# Tuning a minibinder against a Planomonospora anti-sigma factor antagonist

The target is an anti-sigma factor antagonist from Planomonospora.

Target sequence: MTPAPGRTPAFTASAGLHDDAVIVRAIGELDLAAAPILREQVERIWALPEVAVLIMDLSELTFCDSTGLSVLVAALRRSRERGTRFLLAGVGGRLARILALTGLDEAFTRYPDVTTALQAAAGRSAQRDGDRASGPDAAPAGAP

Starting binder sequence: MSPESERRLDEMERKIPALIQPIIDLDRRRDRGDGDPDEVDRIAQRKLRRLVRIYLRALRGNA

Structure prediction before any mutation:
């Protein structure tokens, strides 16, 4: 058995907890080889008992193909089945363009960064029950 | 959600990746300056957008 030559993984997905939100940070190229890595990380989240919000941080994603997008679509469906809010953060130019071309931009609630997504999640207590969220901008919910 | 609705969602979700890939390929061609989408590209995009819209409505649980 020959040890690996010290190579750095091309894609990583890490998860962190922040209150009742889980933040998954995807770094690198999300393609056929990487999709299982992200899929497995997301499946671990569905095994958790009470995750109110899943934030997918895509700010360091450098590539995404149809296999990568399929992981996001599957995550969206699972989040709805579990009552978990699924938010995207840091969607870059090419991915944003692909989402628009496919019509998937209507599927995903997107924020510029994780901080903004967390603020929106914190302000959601009454707003999601009956009304649409405030605008997608960074600004938190208005005065009470 | 009914078992039939779940099966329908499964079928639509399974088809989405294959429809997305041509859109990604088209975007790369246009980045290279290889011209505008042809009729096949437009048909594929229209089918995908319609399927996605139907899928998203089904996910909302159409109350």
């Amino acid at each position: 058995m020959t040890p690996a030559p010290g190579r750095t993984p091309a894609f990583t997905a890490s998860a962190g907890l922040h209150d009742d939100a889980v933040i998954v940070r995807a770094i690198g190229e999300l393609d056929l080889a990487a999709a299982p890595i992200l899929r497995e990380q997301v499946e671990r989240i569905w095994a958790l008992p009470e995750v109110a919000v899943l934030i997918m941080d895509l700010s360091e994603l450098t590539f995404c193909d149809s296999t990568g997008l399929s992981v996001l679509v599957a995550a969206l469906r699972r989040s709805r089945e579990r009552g978990t809010r699924f938010l995207l953060a840091g969607v870059g130019g090419r991915l944003a363009r692909i989402l628009a071309l496919t019509g998937l931009d209507e599927a995903f609630t997107r924020y510029p960064d994780v901080t903004t997504a967390l603020q929106a999640a914190a302000g959601r207590s009454a707003q999601r029950d009956g009304d649409r969220a405030s605008g997608p901008d960074a600004a938190p919910a208005g005065a009470p | 959600m009914s078992p039939e609705s779940e099966r329908r969602l499964d079928e639509m979700e399974r088809k989405i990746p294959a429809l997305i890939q041509p859109i990604i390929d088209l975007d790369r061609r246009r980045d290279r300056g290889d011209g505008d989408p042809d009729e096949v590209d437009r048909i594929a995009q229209r089918k995908l957008r319609r399927l996605v819209r139907i899928y998203l409505r089904a996910l909302r649980g159409n109350a």

All structures and binding effects here are computed, and only experiments could confirm them.

## 1. Glu6Arg/Ala63Ser

Binder Glu6, in helix 1, makes a salt bridge and a backbone hydrogen bond with target Arg77, but also lies near the target's negative Glu81. Ala63, at the binder's tail, has no steady contact. If Glu6Arg/Ala63Ser is applied, predicted binding goes up, and this variant becomes the template.

Arg6 gives up both bonds and sits near the like charge of Arg77, while Ser63 stays free. Relief of the repulsion with Glu81 may help, but the contacts do not really explain the gain.

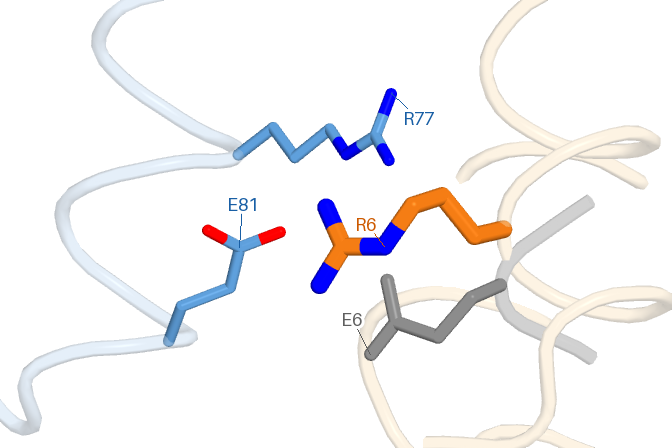
Glu6Arg beside target Arg77 and Glu81, with the old side chain gray, the new one orange and target residues blue. These views use one predicted model apiece and draw its polar contacts as dashes; only those that persist from model to model count as bonds in the text.

## 2. Glu13Lys/Arg49Ala

Binder Glu13, in helix 1, forms a salt bridge with target Arg77. Arg49, in helix 2, hydrogen-bonds to the target backbone at Ala100 and Leu101 and rests against Thr102 and Gly103. From what the model says, Glu13Lys/Arg49Ala likely diminishes binding sharply.

The binder can no longer be placed reliably. Lysine would face Arg77 with the same charge, and alanine has no side-chain hydrogen-bond donor, so either swap could be responsible.

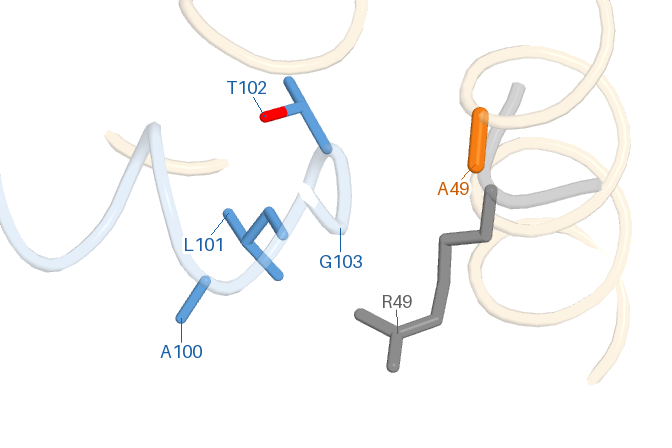
Arg49Ala with target Ala100, Leu101, Thr102 and Gly103.

## 3. Pro17Ser/Arg49Leu

The template's Pro17, in helix 1, lies against target Ser66 and Ser70, with a backbone hydrogen bond to Ser66. Arg49 holds the target backbone at Ala100 and Leu101. My guess from the prediction is that Pro17Ser/Arg49Leu greatly weakens binding.

No trustworthy pose emerges. Leucine offers bulk but cannot donate to backbone carbonyls, and serine lacks proline's compact nonpolar ring. Both are plausible costs.

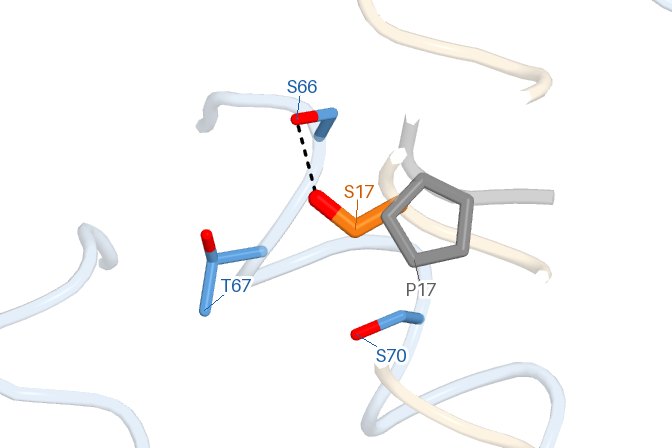
Pro17Ser with target Ser66, Thr67 and Ser70.

## 4. Ile23Tyr/Arg28Lys

In binder helix 1, Ile23 touches target Leu101 and Thr102, and Arg28 sits near the like charge of target Arg94. The model's output for Ile23Tyr/Arg28Lys is heavily impaired binding.

Tyr23 keeps Leu101 but loses Thr102, and Lys28 only grazes target Phe63 and Arg94. Since lysine preserves the charge, I suspect the aromatic ring fits poorly where isoleucine sat, though the swaps are not separated.

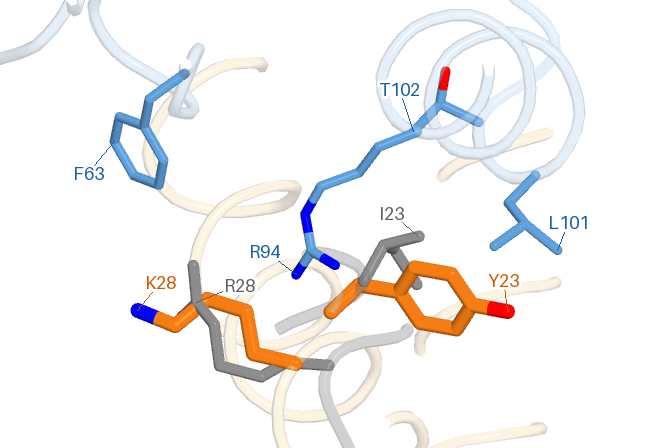
Ile23Tyr and Arg28Lys with target Phe63, Arg94, Leu101 and Thr102.

## 5. Asp27Thr/Arg30Pro

Binder Asp27 forms salt bridges with target Arg94 and Arg97 and touches Ile98 and Leu101. Arg30, further along helix 1, has no steady partner. As a result of Asp27Thr/Arg30Pro, much of the predicted affinity is lost.

Thr27 lies against Arg97 and Ile98 without the salt bridges, and Pro30 makes no lasting contact. Elsewhere, binder Gln45 settles against target Leu101 and Pro17 leaves target Ser70. Proline lacks the amide hydrogen a helix needs, so the damage may lie in the binder's own fold.

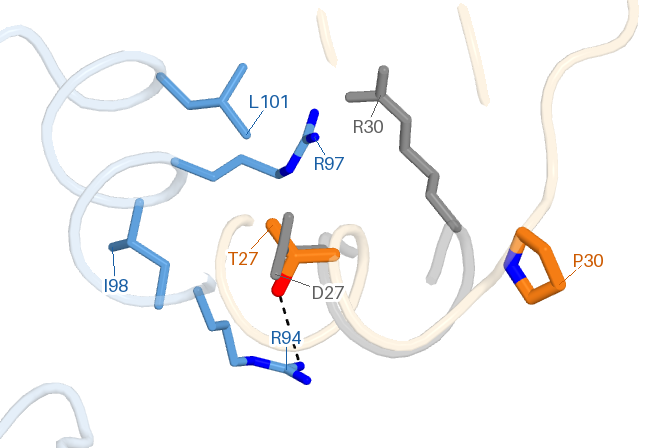
Asp27Thr and Arg30Pro with target Arg94, Arg97, Ile98 and Leu101.

## 6. Asp27Pro/Leu48Val

The template's Asp27 pairs with target Arg94 and Arg97, while Leu48, in helix 2, touches target Thr102. Asp27Pro/Leu48Val comes out of the calculation as likely looser than the template.

Pro27 has no steady contact, Val48 still reaches Thr102, and binder Gln45 again meets target Leu101. An abandoned patch and a proline within the helix could account for the drop, although the smaller valine may contribute.

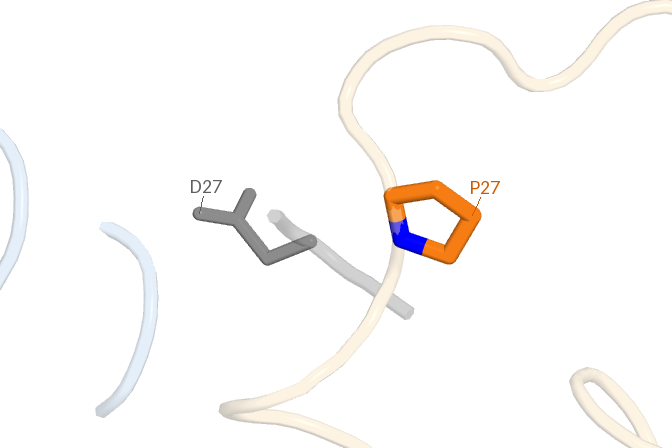
Asp27Pro, with the old binder laid onto the new pose and no target residue close enough to draw.

## 7. Arg6Thr/Glu13Lys

Binder Arg6 and Glu13 both lie near target Arg77, the first as a like charge and the second in a salt bridge. If Arg6Thr/Glu13Lys is applied, computed binding goes down steeply.

The model finds no dependable placement. Threonine should, if anything, ease repulsion, so suspicion falls on the charge reversal at 13, shared with variant 2. Still, the template's Arg6 may help in ways its contacts do not show.

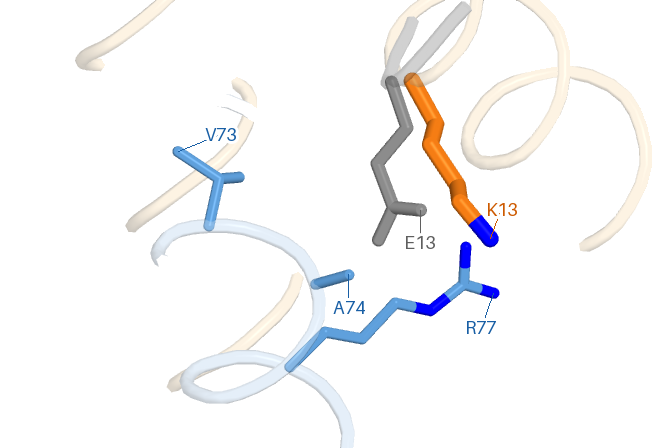
Glu13Lys with target Val73, Ala74 and Arg77.

## 8. Glu13Tyr/Pro17Asp

Binder Glu13 pairs with target Arg77, and Pro17, a helical turn away, sits against target Ser66 and Ser70. According to the model, Glu13Tyr/Pro17Asp likely diminishes binding severely.

Again the pose is too uncertain to read. Tyrosine cannot make the salt bridge, and aspartate would bring a charge into a close contact with uncharged residues, which could be costly.

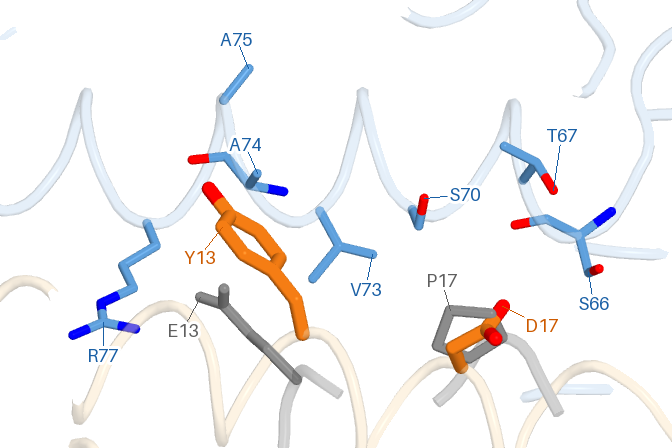
Glu13Tyr and Pro17Asp, laid onto the earlier design's pose, with target Ser66, Thr67, Ser70, Val73, Ala74, Ala75 and Arg77.

## 9. Ile20Val/Leu48Ile

Binder Ile20, in helix 1, nestles against target Ser66, Leu69 and Thr102, and Leu48 meets Thr102 from helix 2. Going by the prediction, my guess is that Ile20Val/Leu48Ile greatly strengthens binding. This variant is the new template.

Val20 and Ile48 keep the same partners, while binder Gln21 loses its close fit against Ser66 and its hydrogen bond to that residue's backbone. The contacts do not explain so large a gain. Perhaps trimming a methyl group at 20 and moving a branch at 48 lets both helices sit better around Thr102.

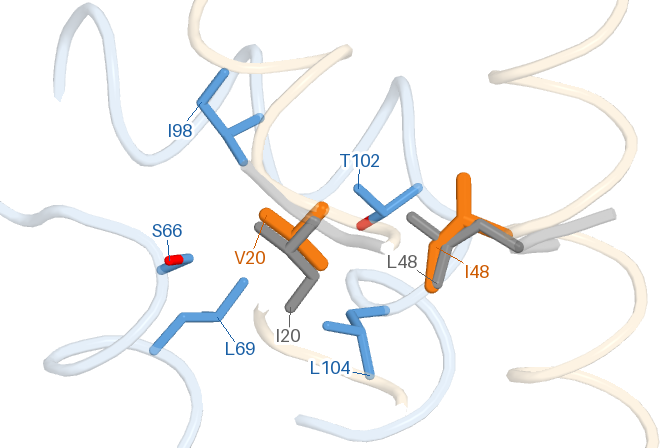
Ile20Val and Leu48Ile with target Ser66, Leu69, Ile98, Thr102 and Leu104.

## 10. Ile16Met/Arg49Gln

Binder Ile16, in helix 1, touches target Val73. Arg49 bonds to the target backbone at Ala100 and Leu101 and leans on Thr102. For Ile16Met/Arg49Gln, the model reports badly impaired binding.

Met16 keeps Val73. Gln49 lies against Leu101 and Thr102 and retains the bond to Leu101, but not to Ala100, and binder Gln45 loses its own bond to Leu101. These carbonyls lie at the end of a target helix, where arginine's reach and positive charge probably serve better than a neutral amide.

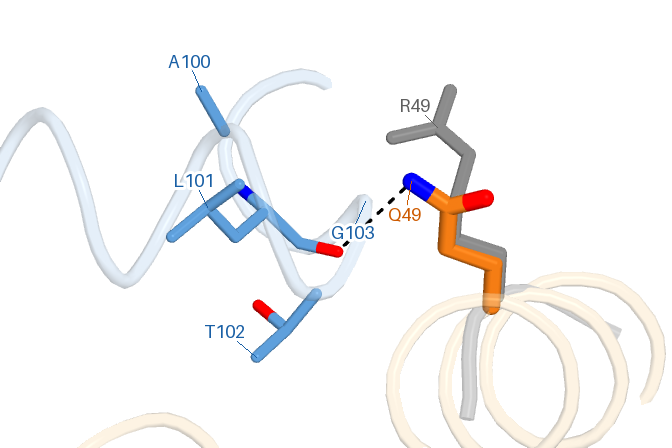
Arg49Gln with target Ala100, Leu101, Thr102 and Gly103.

## 11. Glu13Asp/Ile16Tyr

The template's Glu13 pairs with target Arg77, and Ile16 contacts target Val73. With Glu13Asp/Ile16Tyr, a great deal of affinity is expected to be lost.

Asp13 keeps the salt bridge, and Tyr16 spreads across target Leu69, Val73 and Leu104. However, binder Pro17 eases off target Ser66, Ile23 leaves Thr102, and Gln45 loses its bond to Leu101, while binder Arg30 nears the like charge of target Arg97. The large ring may wedge the binder out of position, or the shorter acid may pull it askew.

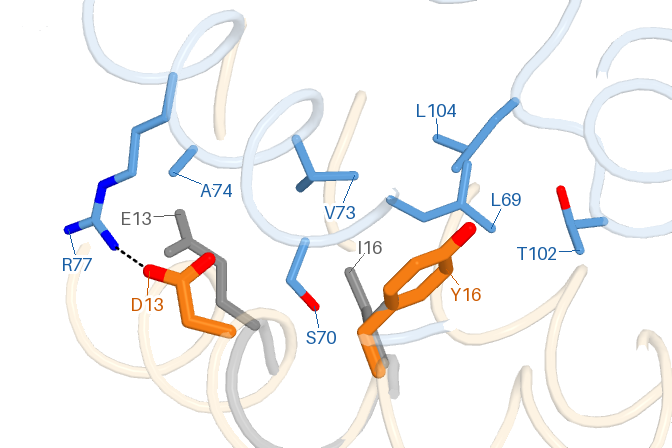
Ile16Tyr and Glu13Asp with target Leu69, Ser70, Val73, Ala74, Arg77, Thr102 and Leu104.

## 12. Asp31Glu/Gln45Ile

Binder Asp31, late in helix 1, forms a salt bridge with target Arg94. Gln45, in helix 2, touches target Leu101 and hydrogen-bonds to its backbone. Asp31Glu/Gln45Ile is predicted to be about on par with the template, which stays in place.

Glu31 preserves the salt bridge, and Ile45 only brushes Leu101. The flexible arginine seems to accept either acid, and the Gln45 hydrogen bond looks dispensable.

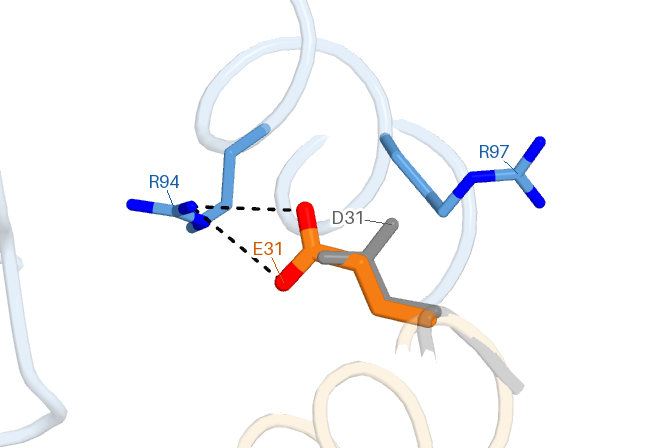
Asp31Glu with target Arg94 and Arg97.

## 13. Asp27Leu/Gln45Ile

In this template, Asp27 forms salt bridges with target Arg94 and Arg97 and touches Arg97 and Ile98, while Gln45 bonds to target Leu101. If Asp27Leu/Gln45Ile is applied, predicted binding stays roughly flat, and the template is kept.

Leu27 lies against Arg97, Ile98 and Leu101. Ile45 again makes only glancing contact with Leu101, which binder Arg49 now leans on too. Nonpolar contact apparently compensates for the salt bridges, so lost charge alone is unlikely to explain variants 5 and 6.

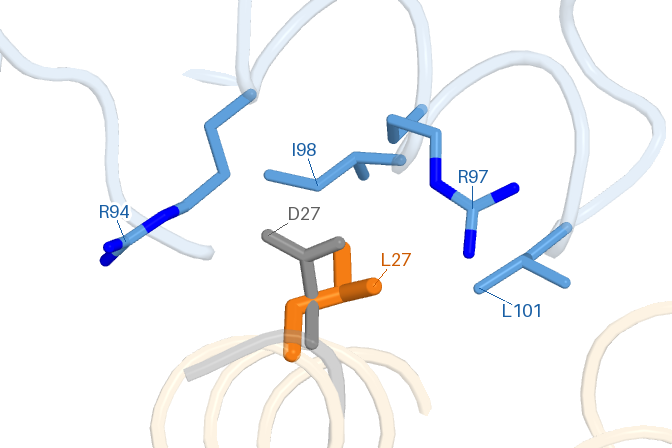
Asp27Leu with target Arg94, Arg97, Ile98 and Leu101.

## 14. Asp27Trp/Arg49His

Binder Asp27 pairs with target Arg94 and Arg97, and Arg49 bonds to the target backbone at Ala100 and Leu101. The model suggests that Asp27Trp/Arg49His diminishes binding substantially.

Trp27 covers target Arg94, Arg97, Ile98 and Leu101, but His49 touches only Gly103. Binder Ile23 leaves target Thr102, Gln45 loses its hydrogen bond, and Arg30 approaches target Arg97. Histidine is probably too short to do arginine's job, in line with the other swaps at 49, though tryptophan's bulk may also displace the helix.

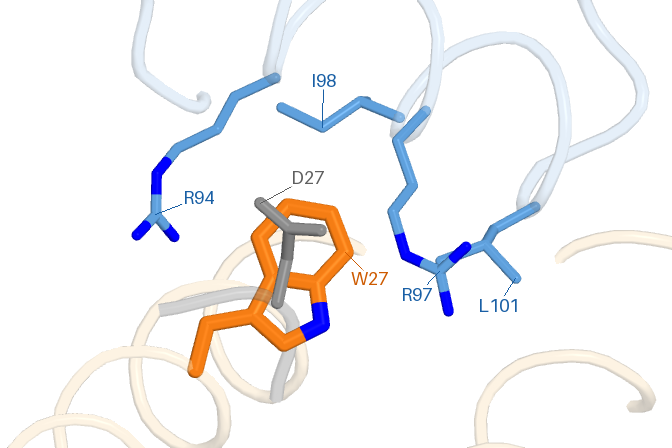
Asp27Trp with target Arg94, Arg97, Ile98 and Leu101.

## 15. Pro17Leu/Gln45Leu

Binder Pro17 sits against target Ser66 with a backbone hydrogen bond, and Gln45 touches and bonds to target Leu101. My reading of the prediction is that Pro17Leu/Gln45Leu weakens binding a great deal.

Leu17 shifts to target Leu69 and Ser70, and Leu45 still touches Leu101. Binder Gln21 regains its earlier Ser66 contacts and Glu13 meets target Val73, but Val20 leaves Ser66 and Ile23 leaves Thr102. Because isoleucine is tolerated at 45, I suspect that losing proline reseats helix 1.

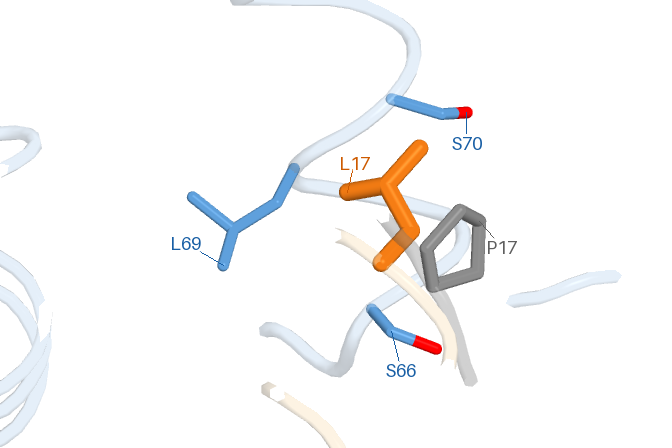
Pro17Leu with target Ser66, Leu69 and Ser70.

## 16. Asp34Gly/Ile48Val

Binder Asp34, in the loop between the helices, has no steady target contact, while Ile48 touches target Thr102. The computed result for Asp34Gly/Ile48Val is strongly impaired binding.

Gly34 stays clear of the target, Val48 hardly reaches Thr102, and binder Gln45 loses its bond to target Leu101. Binder Glu13, Gln21 and Ser63 pick up contact with target Ala74, Ser66 and Arg80, respectively. Valine may underfill the space by Thr102, although it keeps that contact in variant 6, and glycine may loosen the loop.

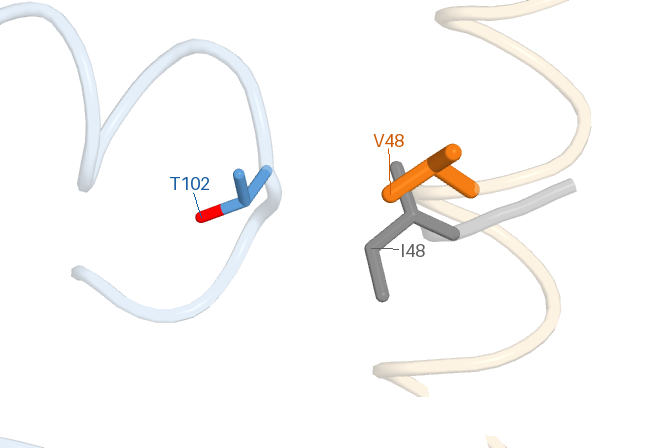
Ile48Val with target Thr102.

## What this target wants from a binder

The best design is variant 9, carrying Glu6Arg/Ile20Val/Leu48Ile/Ala63Ser. It has a confidently modelled interface and is predicted to bind far better than the starting design.

Final binder sequence: MSPESRRRLDEMERKIPALVQPIIDLDRRRDRGDGDPDEVDRIAQRKIRRLVRIYLRALRGNS

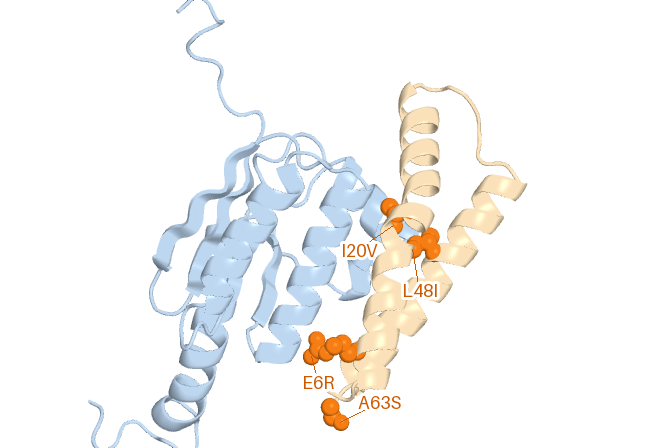
The final complex, with the target pale blue, the binder pale orange and side chains that differ from the start as orange spheres.

The predictions favor compact nonpolar side chains at the center: binder Val20, Ile23 and Ile48 around target Thr102, Ile16 against target Val73, and Pro17 against target Ser66. Binder Ile24, Val52, Tyr55, Leu56 and Leu59 extend this surface, though none is varied here.

They also favor Glu13 facing target Arg77, alongside binder Asp10, and Arg49 donating to the target backbone at Ala100 and Leu101. Every variant replacing Glu13, Pro17 or Arg49 fares far worse in the model, though always with a second swap present.

There is more freedom toward target Arg94, Arg97 and Leu101, where the model accepts aspartate or leucine at binder position 27, either acid at 31, and glutamine or isoleucine at 45. It argues against aromatic bulk at 16 or 23, a positive charge at 13, valine at 48, and new prolines late in helix 1.